Scientist: A loop phenylalanine on this target, a NIPSNAP domain-containing protein from Pseudonocardiaceae, sits surrounded by nanobody side chains.

The target is: MSAEHPIVARMRLLRRMGFHQDCIYDECFATVTVYFWRVWRGVRDAVLAYSADECSAYRVWAEDFDERNPFVVDADLRLWGRVGDFLDVTAELLSLAHPRAPGHFPSGQPPAR

The starting nanobody is: QVQLVESGGGLVQAGGSLRLSCAASGSISNLHKMGWYRQAPGKQRDFLAVILGAGSANYADSVKGRFTISRDNAKNTAYLQMNSLKVEDTAVYYCAAELLSRRSPVYWGQGTQVTVSS

Co-folded model of the target and the binder:
Amino acid sequence: MSAEHPIVARMRLLRRMGFHQDCIYDECFATVTVYFWRVWRGVRDAVLAYSADECSAYRVWAEDFDERNPFVVDADLRLWGRVGDFLDVTAELLSLAHPRAPGHFPSGQPPAR
Amino acid sequence: QVQLVESGGGLVQAGGSLRLSCAASGSISNLHKMGWYRQAPGKQRDFLAVILGAGSANYADSVKGRFTISRDNAKNTAYLQMNSLKVEDTAVYYCAAELLSRRSPVYWGQGTQVTVSS
């Protein structure tokens, strides 16, 4: 079996885990942001990959998400957020327990919702 | 409202070096992409380089190896180090920036002249 590039394997894993994949083109700087997102059990997970080395990701309640600007979510609304390389950021995102999972709470506190 | 102010342009002999600076101010909490363009008389603006918030950079083929973009996020300033300058590099150099937003406008500086003499 030939080895697959780890980034390609992770992109495929994200799609398998229910993420949609879009491309956001920036004609001024000739750059592409790969945008992965899903709504899963009331949360919105998002990854904005500006490059393999520079990504931002977050989790927010789906009802708090503002479609006008998916690039930035207010810190007060984020359940989780991280900036870093694509493999590390997406690995951490996929490892998060759901905030409504029995017996598991972000930051040691029960979800209010 | 983002304002960009370029500095560091001037007259330099071929083979010389210049360092351009672009200081950003205003509503810049989500400042993301900063980059450089240039425009010679009678030509379109040409992309030169872009740097992202965490330091990833891309260059136009025409300047790879001679130009280096960098940024200092504490000062909200981008730099373009230009080495081995050629007469063909003579142009007005523009800083450009975008916020981290789906629909950020492109903000432009007023430009700084670089003239390379032989």

How do they meet?

Colleague: All structures and binding outcomes here are computed rather than measured. Numbering each chain sequentially, that phenylalanine is target F29, and binder K33, F47, V50, A96 and E98 gather around it. The binder's CDR2 loop lies against target E54, while CDR3 reaches target F71 and V72.

Scientist: The first candidate has binder mutations S56→A and S101→K. What happens?

Colleague: S56 in CDR2 hydrogen-bonds to target S51, and S101 in CDR3 grazes target N69 and F71. The pair is predicted to impair binding, so the starting design stays. No reliable pose emerges; losing the S56 hydroxyl may matter, but neither mutation is isolated.

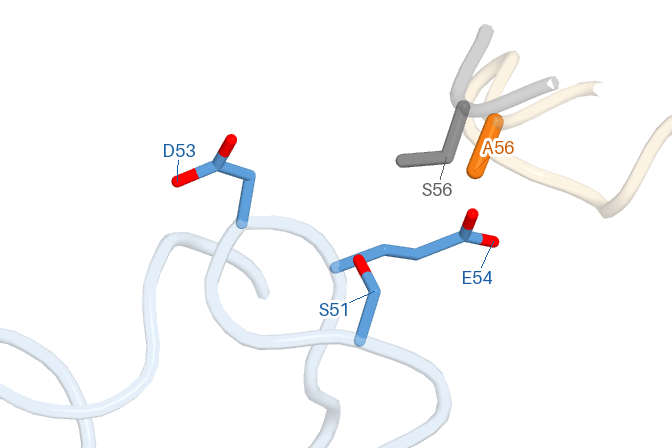
Binder S56→A, with the old side chain gray, the new one orange, and target S51, D53 and E54 blue. These views use one predicted model apiece and draw its polar contacts as dashes; only those that persist from model to model count as bonds in the text.

Scientist: What about G53→R, E98→R and S101→D?

Colleague: The G53 backbone hydrogen-bonds to target E54. In CDR3, E98 rests on target F29 near the similarly negative D26, and S101 skims target N69. This candidate is predicted to improve binding and becomes the best design so far. R98 forms a salt bridge with target D26, D101 hydrogen-bonds to target N69, and R53 keeps the backbone bond. Turning repulsion into attraction plausibly helps, though the mutations share the credit.

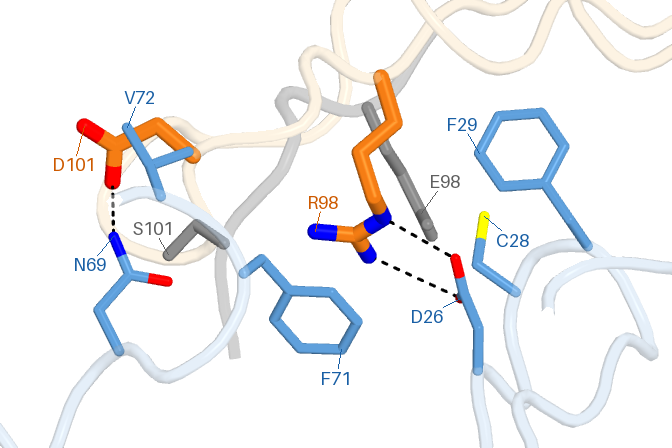
Binder E98→R and S101→D with target D26, F29 and N69.

Scientist: Building on that, K33→R, V50→L and D101→E?

Colleague: K33 in CDR1 pairs with target D26 and hydrogen-bonds to T31, V50 touches target F29 and T31, and D101 bonds to target N69. Predicted binding is greatly impaired, with no dependable pose. Each replacement is larger, so crowding is possible despite the conserved chemistry.

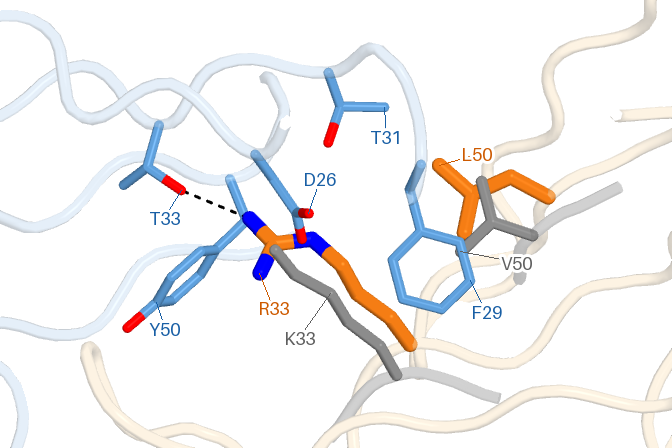
Binder K33→R and V50→L with target D26, F29 and T31.

Scientist: And H32→D with R98→S?

Colleague: H32 in CDR1 leans on target Y50, while R98 meets target D26 and F29. These mutations are predicted to impair binding severely. The arrangement is uncertain, but serine cannot supply the salt bridge, and aspartate probably suits an aromatic neighbor poorly.

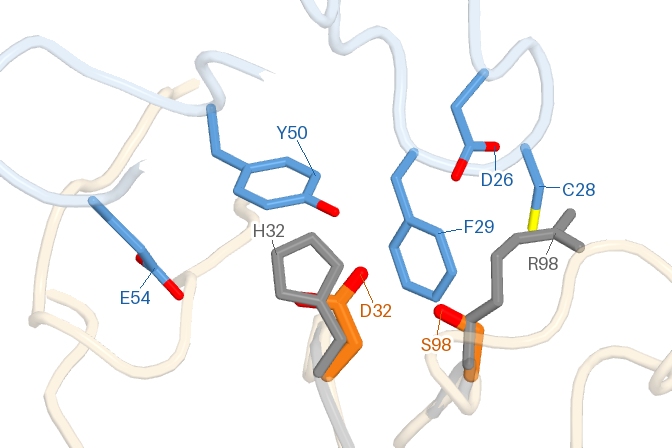
Binder H32→D and R98→S with target D26, F29 and Y50.

Scientist: What does S104→N do alone?

Colleague: S104 in CDR3 has no lasting target contact. The mutation is predicted to improve binding and is carried forward. N104 has no stable partner either, although binder D101 now touches target V72. The effect may be indirect; the contacts don't settle it.

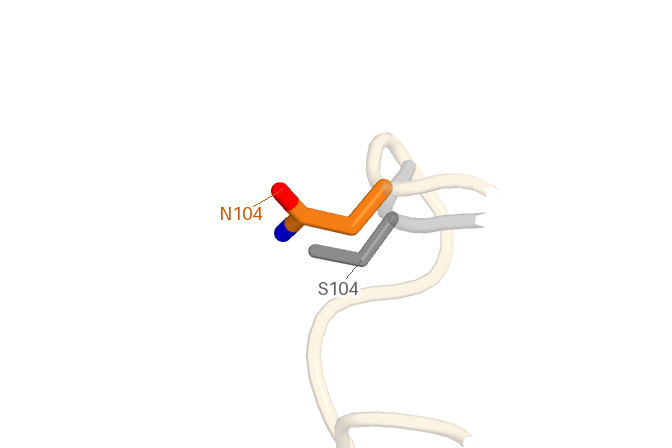
Binder S104→N, with no target residue close enough to draw.

Scientist: How about A96→R?

Colleague: A96, at the base of CDR3, touches target F29. Predicted binding is essentially unchanged, so alanine stays. R96 contacts target C28 and F29 and hydrogen-bonds to the C28 backbone. However, binder Y37 and V106 lose their packing against C28, as does binder R98 against target D26, so gains and losses may cancel.

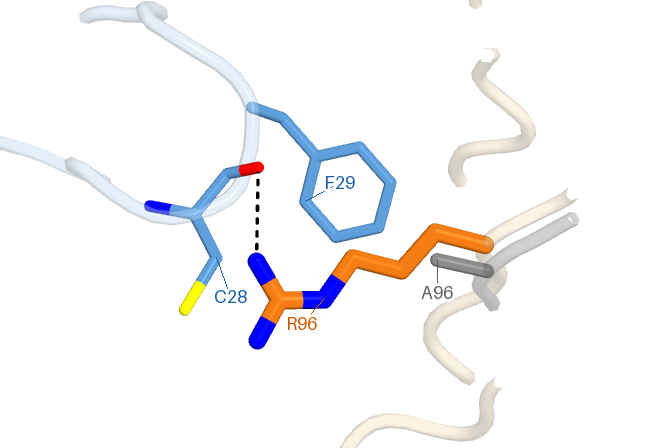
Binder A96→R with target C28 and F29.

Scientist: What follows from R102→V?

Colleague: In the best design so far, this CDR3 arginine salt-bridges to target D26, makes a backbone hydrogen bond with target N69 and lies against target F71. Valine is predicted to impair binding. It still touches D26 and F71, but lacks both polar interactions, which new contacts elsewhere apparently don't repay.

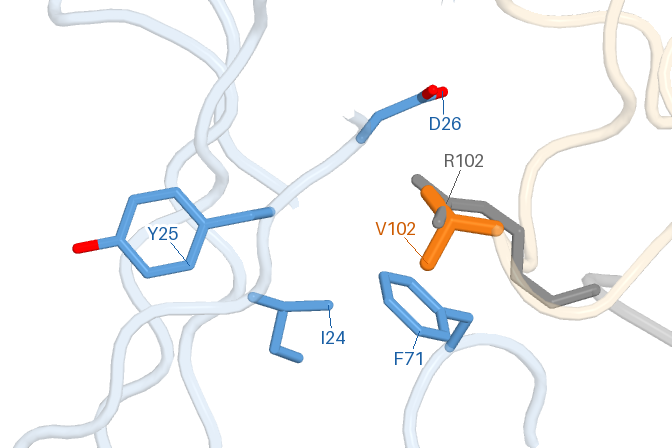
Binder R102→V with target D26 and F71, the old binder overlaid on the new pose.

Scientist: Suppose N58→H, R98→V and R102→T come together?

Colleague: N58 in CDR2 brushes target A30, and both arginines pair with target D26. The combination is predicted to impair binding sharply and gives no trustworthy pose. Removing positive charge beside that aspartate is a plausible cause.

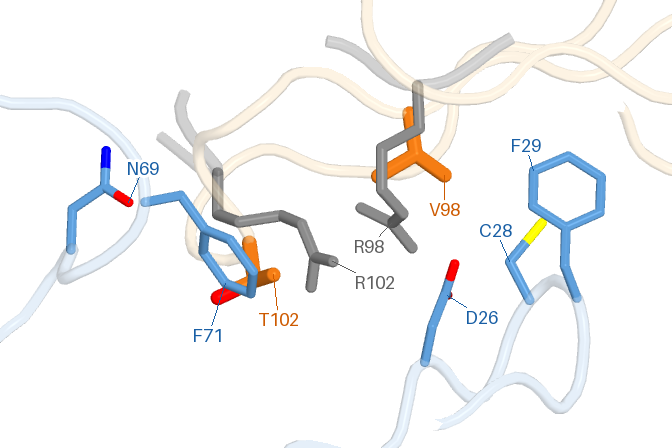
Binder R98→V and R102→T with target D26, F29, N69 and F71.

Scientist: And L52→G with L100→I?

Colleague: Both leucines, in CDR2 and CDR3 respectively, rest against target Y50. Binding is predicted to be heavily impaired, and the binder's placement is unresolved. Glycine removes a side chain and isoleucine moves a branch, so either could disturb the cover over that ring.

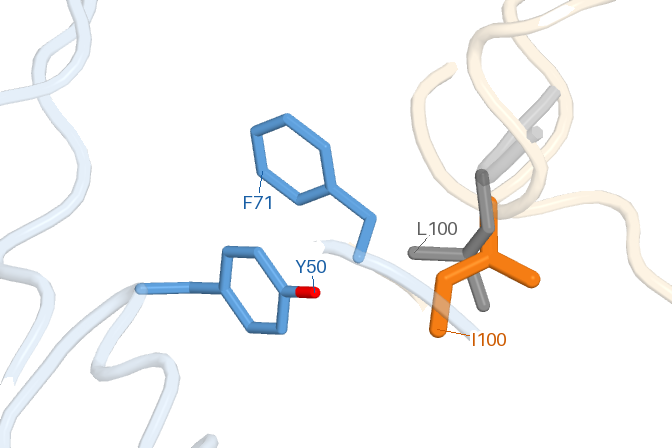
Binder L100→I with target Y50 and F71.

Scientist: What about G35→D and R98→K?

Colleague: G35 in CDR1 lightly touches target F29, which R98 also contacts while pairing with target D26. This candidate is predicted to impair binding greatly, leaving no clear pose. Lysine keeps the charge, so the cause may be its shorter reach, or an aspartate pressed against a nonpolar ring.

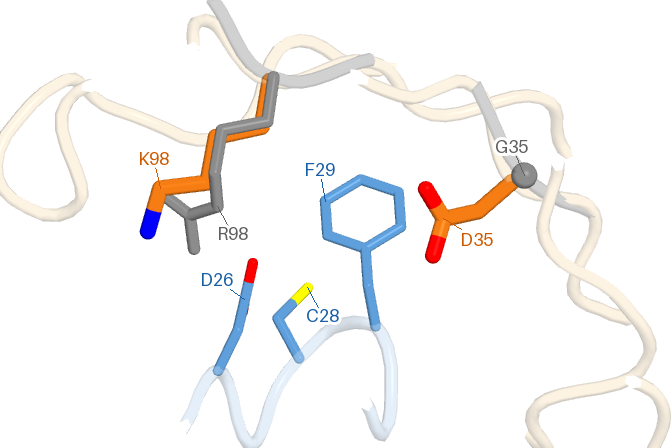
Binder G35→D and R98→K, overlaid on the earlier design's pose, with target D26, C28 and F29.

Scientist: How do V50→I, L52→N and R102→Y fare?

Colleague: V50 meets target F29 and T31, L52 meets target Y50, and R102 engages target D26, N69 and F71. Together they are predicted to impair binding severely. Without a credible pose, added bulk, lost hydrophobic contact and lost charge all remain possible reasons.

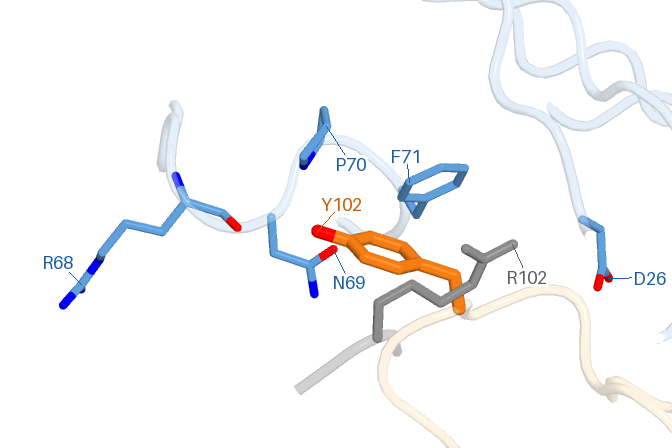
Binder R102→Y with target D26, N69 and F71.

Scientist: And R102→K by itself?

Colleague: It replaces the same arginine beside target D26, N69 and F71, and is predicted to impair binding. K102 holds no persistent target contact, and binder D101 loses its contact with target V72. Charge alone seems insufficient; arginine's long reach and broad hydrogen-bonding tip may offer what lysine and valine cannot.

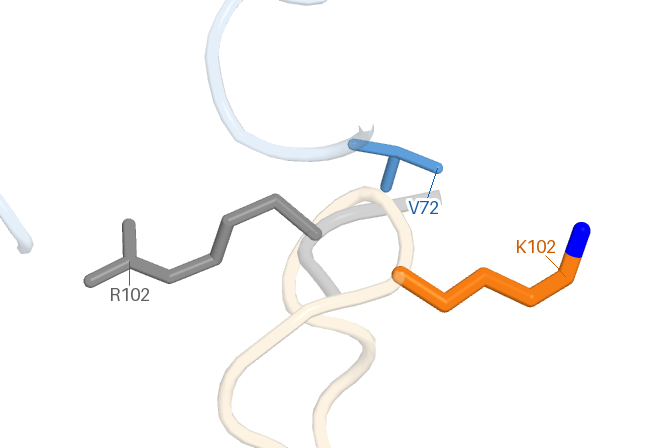
Binder R102→K with target V72, the old binder overlaid on the new pose.

Scientist: What happens with R98→A and R103→Y?

Colleague: R98 contacts target D26 and F29, whereas R103, also in CDR3, only skims target N69. Predicted binding is strongly impaired, with no settled pose. Losing the R98 salt bridge is a likely contributor, though the tyrosine's effect can't be separated.

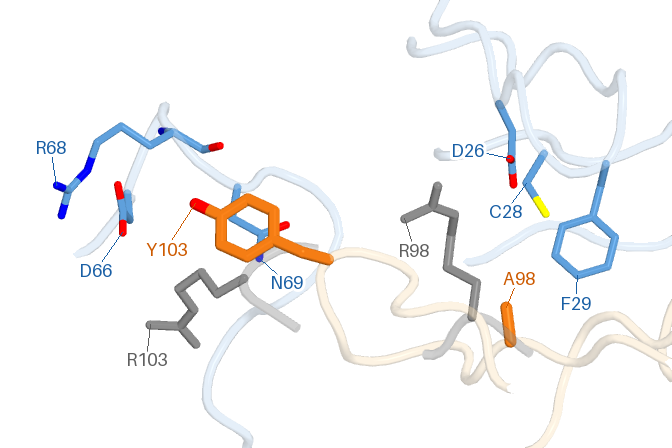
Binder R98→A and R103→Y with target D26, F29 and N69.

Scientist: What of A54→P, L100→A and R102→K?

Colleague: A54 in CDR2 touches target E54 and hydrogen-bonds to it through the backbone. L100 rests on target Y50, and R102 reaches target D26, N69 and F71. The set is predicted to impair binding greatly, and its geometry is uncertain. Lysine is already unfavorable alone; proline's missing backbone hydrogen and alanine's small size may add to the cost.

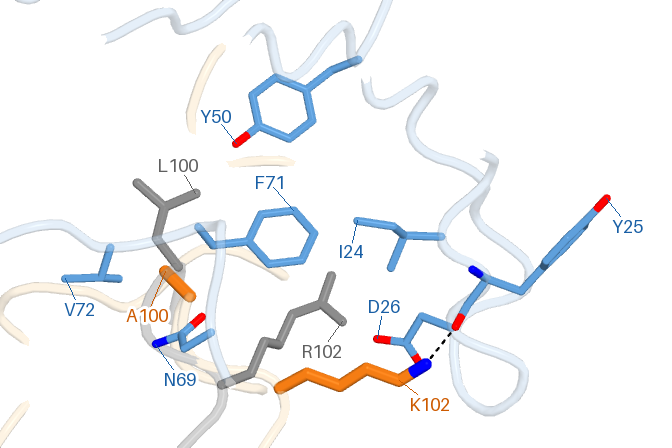
Binder L100→A and R102→K with target D26, Y50, N69 and F71.

Scientist: How about I28→T and L99→V?

Colleague: Neither I28 in CDR1 nor L99 in CDR3 consistently touches the target. The pair is predicted to improve binding and joins the best design so far. The new residues also lack stable contacts, but binder N104 gains a hydrogen bond to target N69, and binder D101 switches to a backbone bond there. Some packing against target D26 and V72 is lost. The loops may be settling differently.

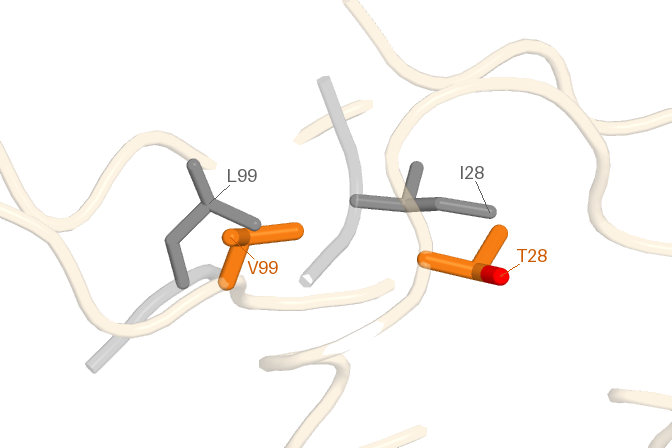
Binder I28→T and L99→V, with no target residue near enough to draw.

Scientist: And L52→H with L100→I?

Colleague: L52 lies against target Y50, while L100 now only grazes target Y50, F71 and V72. This candidate is predicted to impair binding severely. Yet H52 touches target T31 and Y50, I100 touches target F71, and binder S56 gains hydrogen bonds to target S51 and E54. These contacts don't explain the loss.

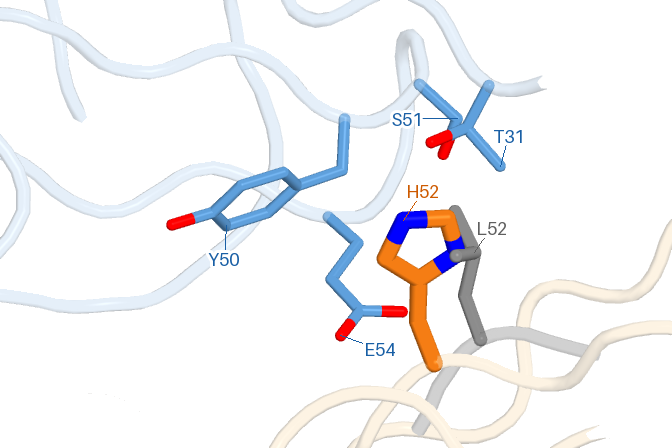
Binder L52→H with target T31, Y50, S51 and E54.

Scientist: Which design is best overall?

Colleague: The one carrying I28→T, G53→R, E98→R, L99→V, S101→D and S104→N. Together they are predicted to improve binding greatly over the start, with a confidently modelled interface.

Its sequence is: QVQLVESGGGLVQAGGSLRLSCAASGSTSNLHKMGWYRQAPGKQRDFLAVILRAGSANYADSVKGRFTISRDNAKNTAYLQMNSLKVEDTAVYYCAARVLDRRNPVYWGQGTQVTVSS

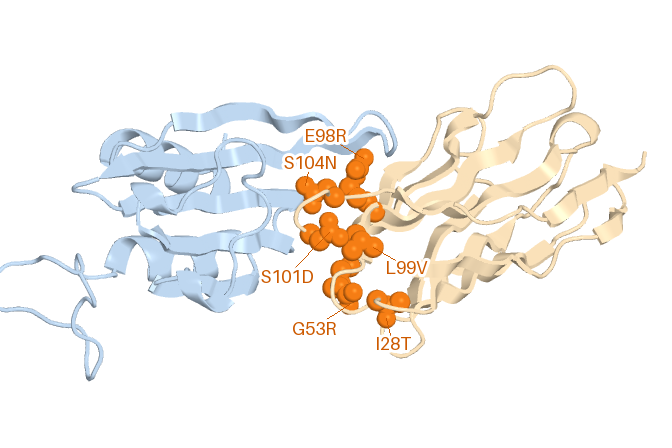
The whole final complex, with the target pale blue, the binder pale orange and side chains differing from the start as orange spheres.

Scientist: So what does this target want from a binder?

Colleague: The predictions favor positive side chains beside target D26, supplied by binder K33 and R98, and a nonpolar surround for target F29 from binder F47, V50, A96 and V106. Binder H32 and L52 cover target Y50. Hydrogen bonds complete the interface: binder Y37 to the target C28 backbone, the backbone of binder R53 and A54 to target E54, and binder D101, R102 and N104 to target N69. Arginine is favored over valine or lysine at binder position 102, although its salt bridge is absent from the final model.

The predictions argue against acidic residues near target D26 or F29, enlarging binder K33 and V50, and replacing binder R98, L52 or L100, though these warnings all rest on combined mutations. They also favor some modest changes at loop positions outside the direct contacts.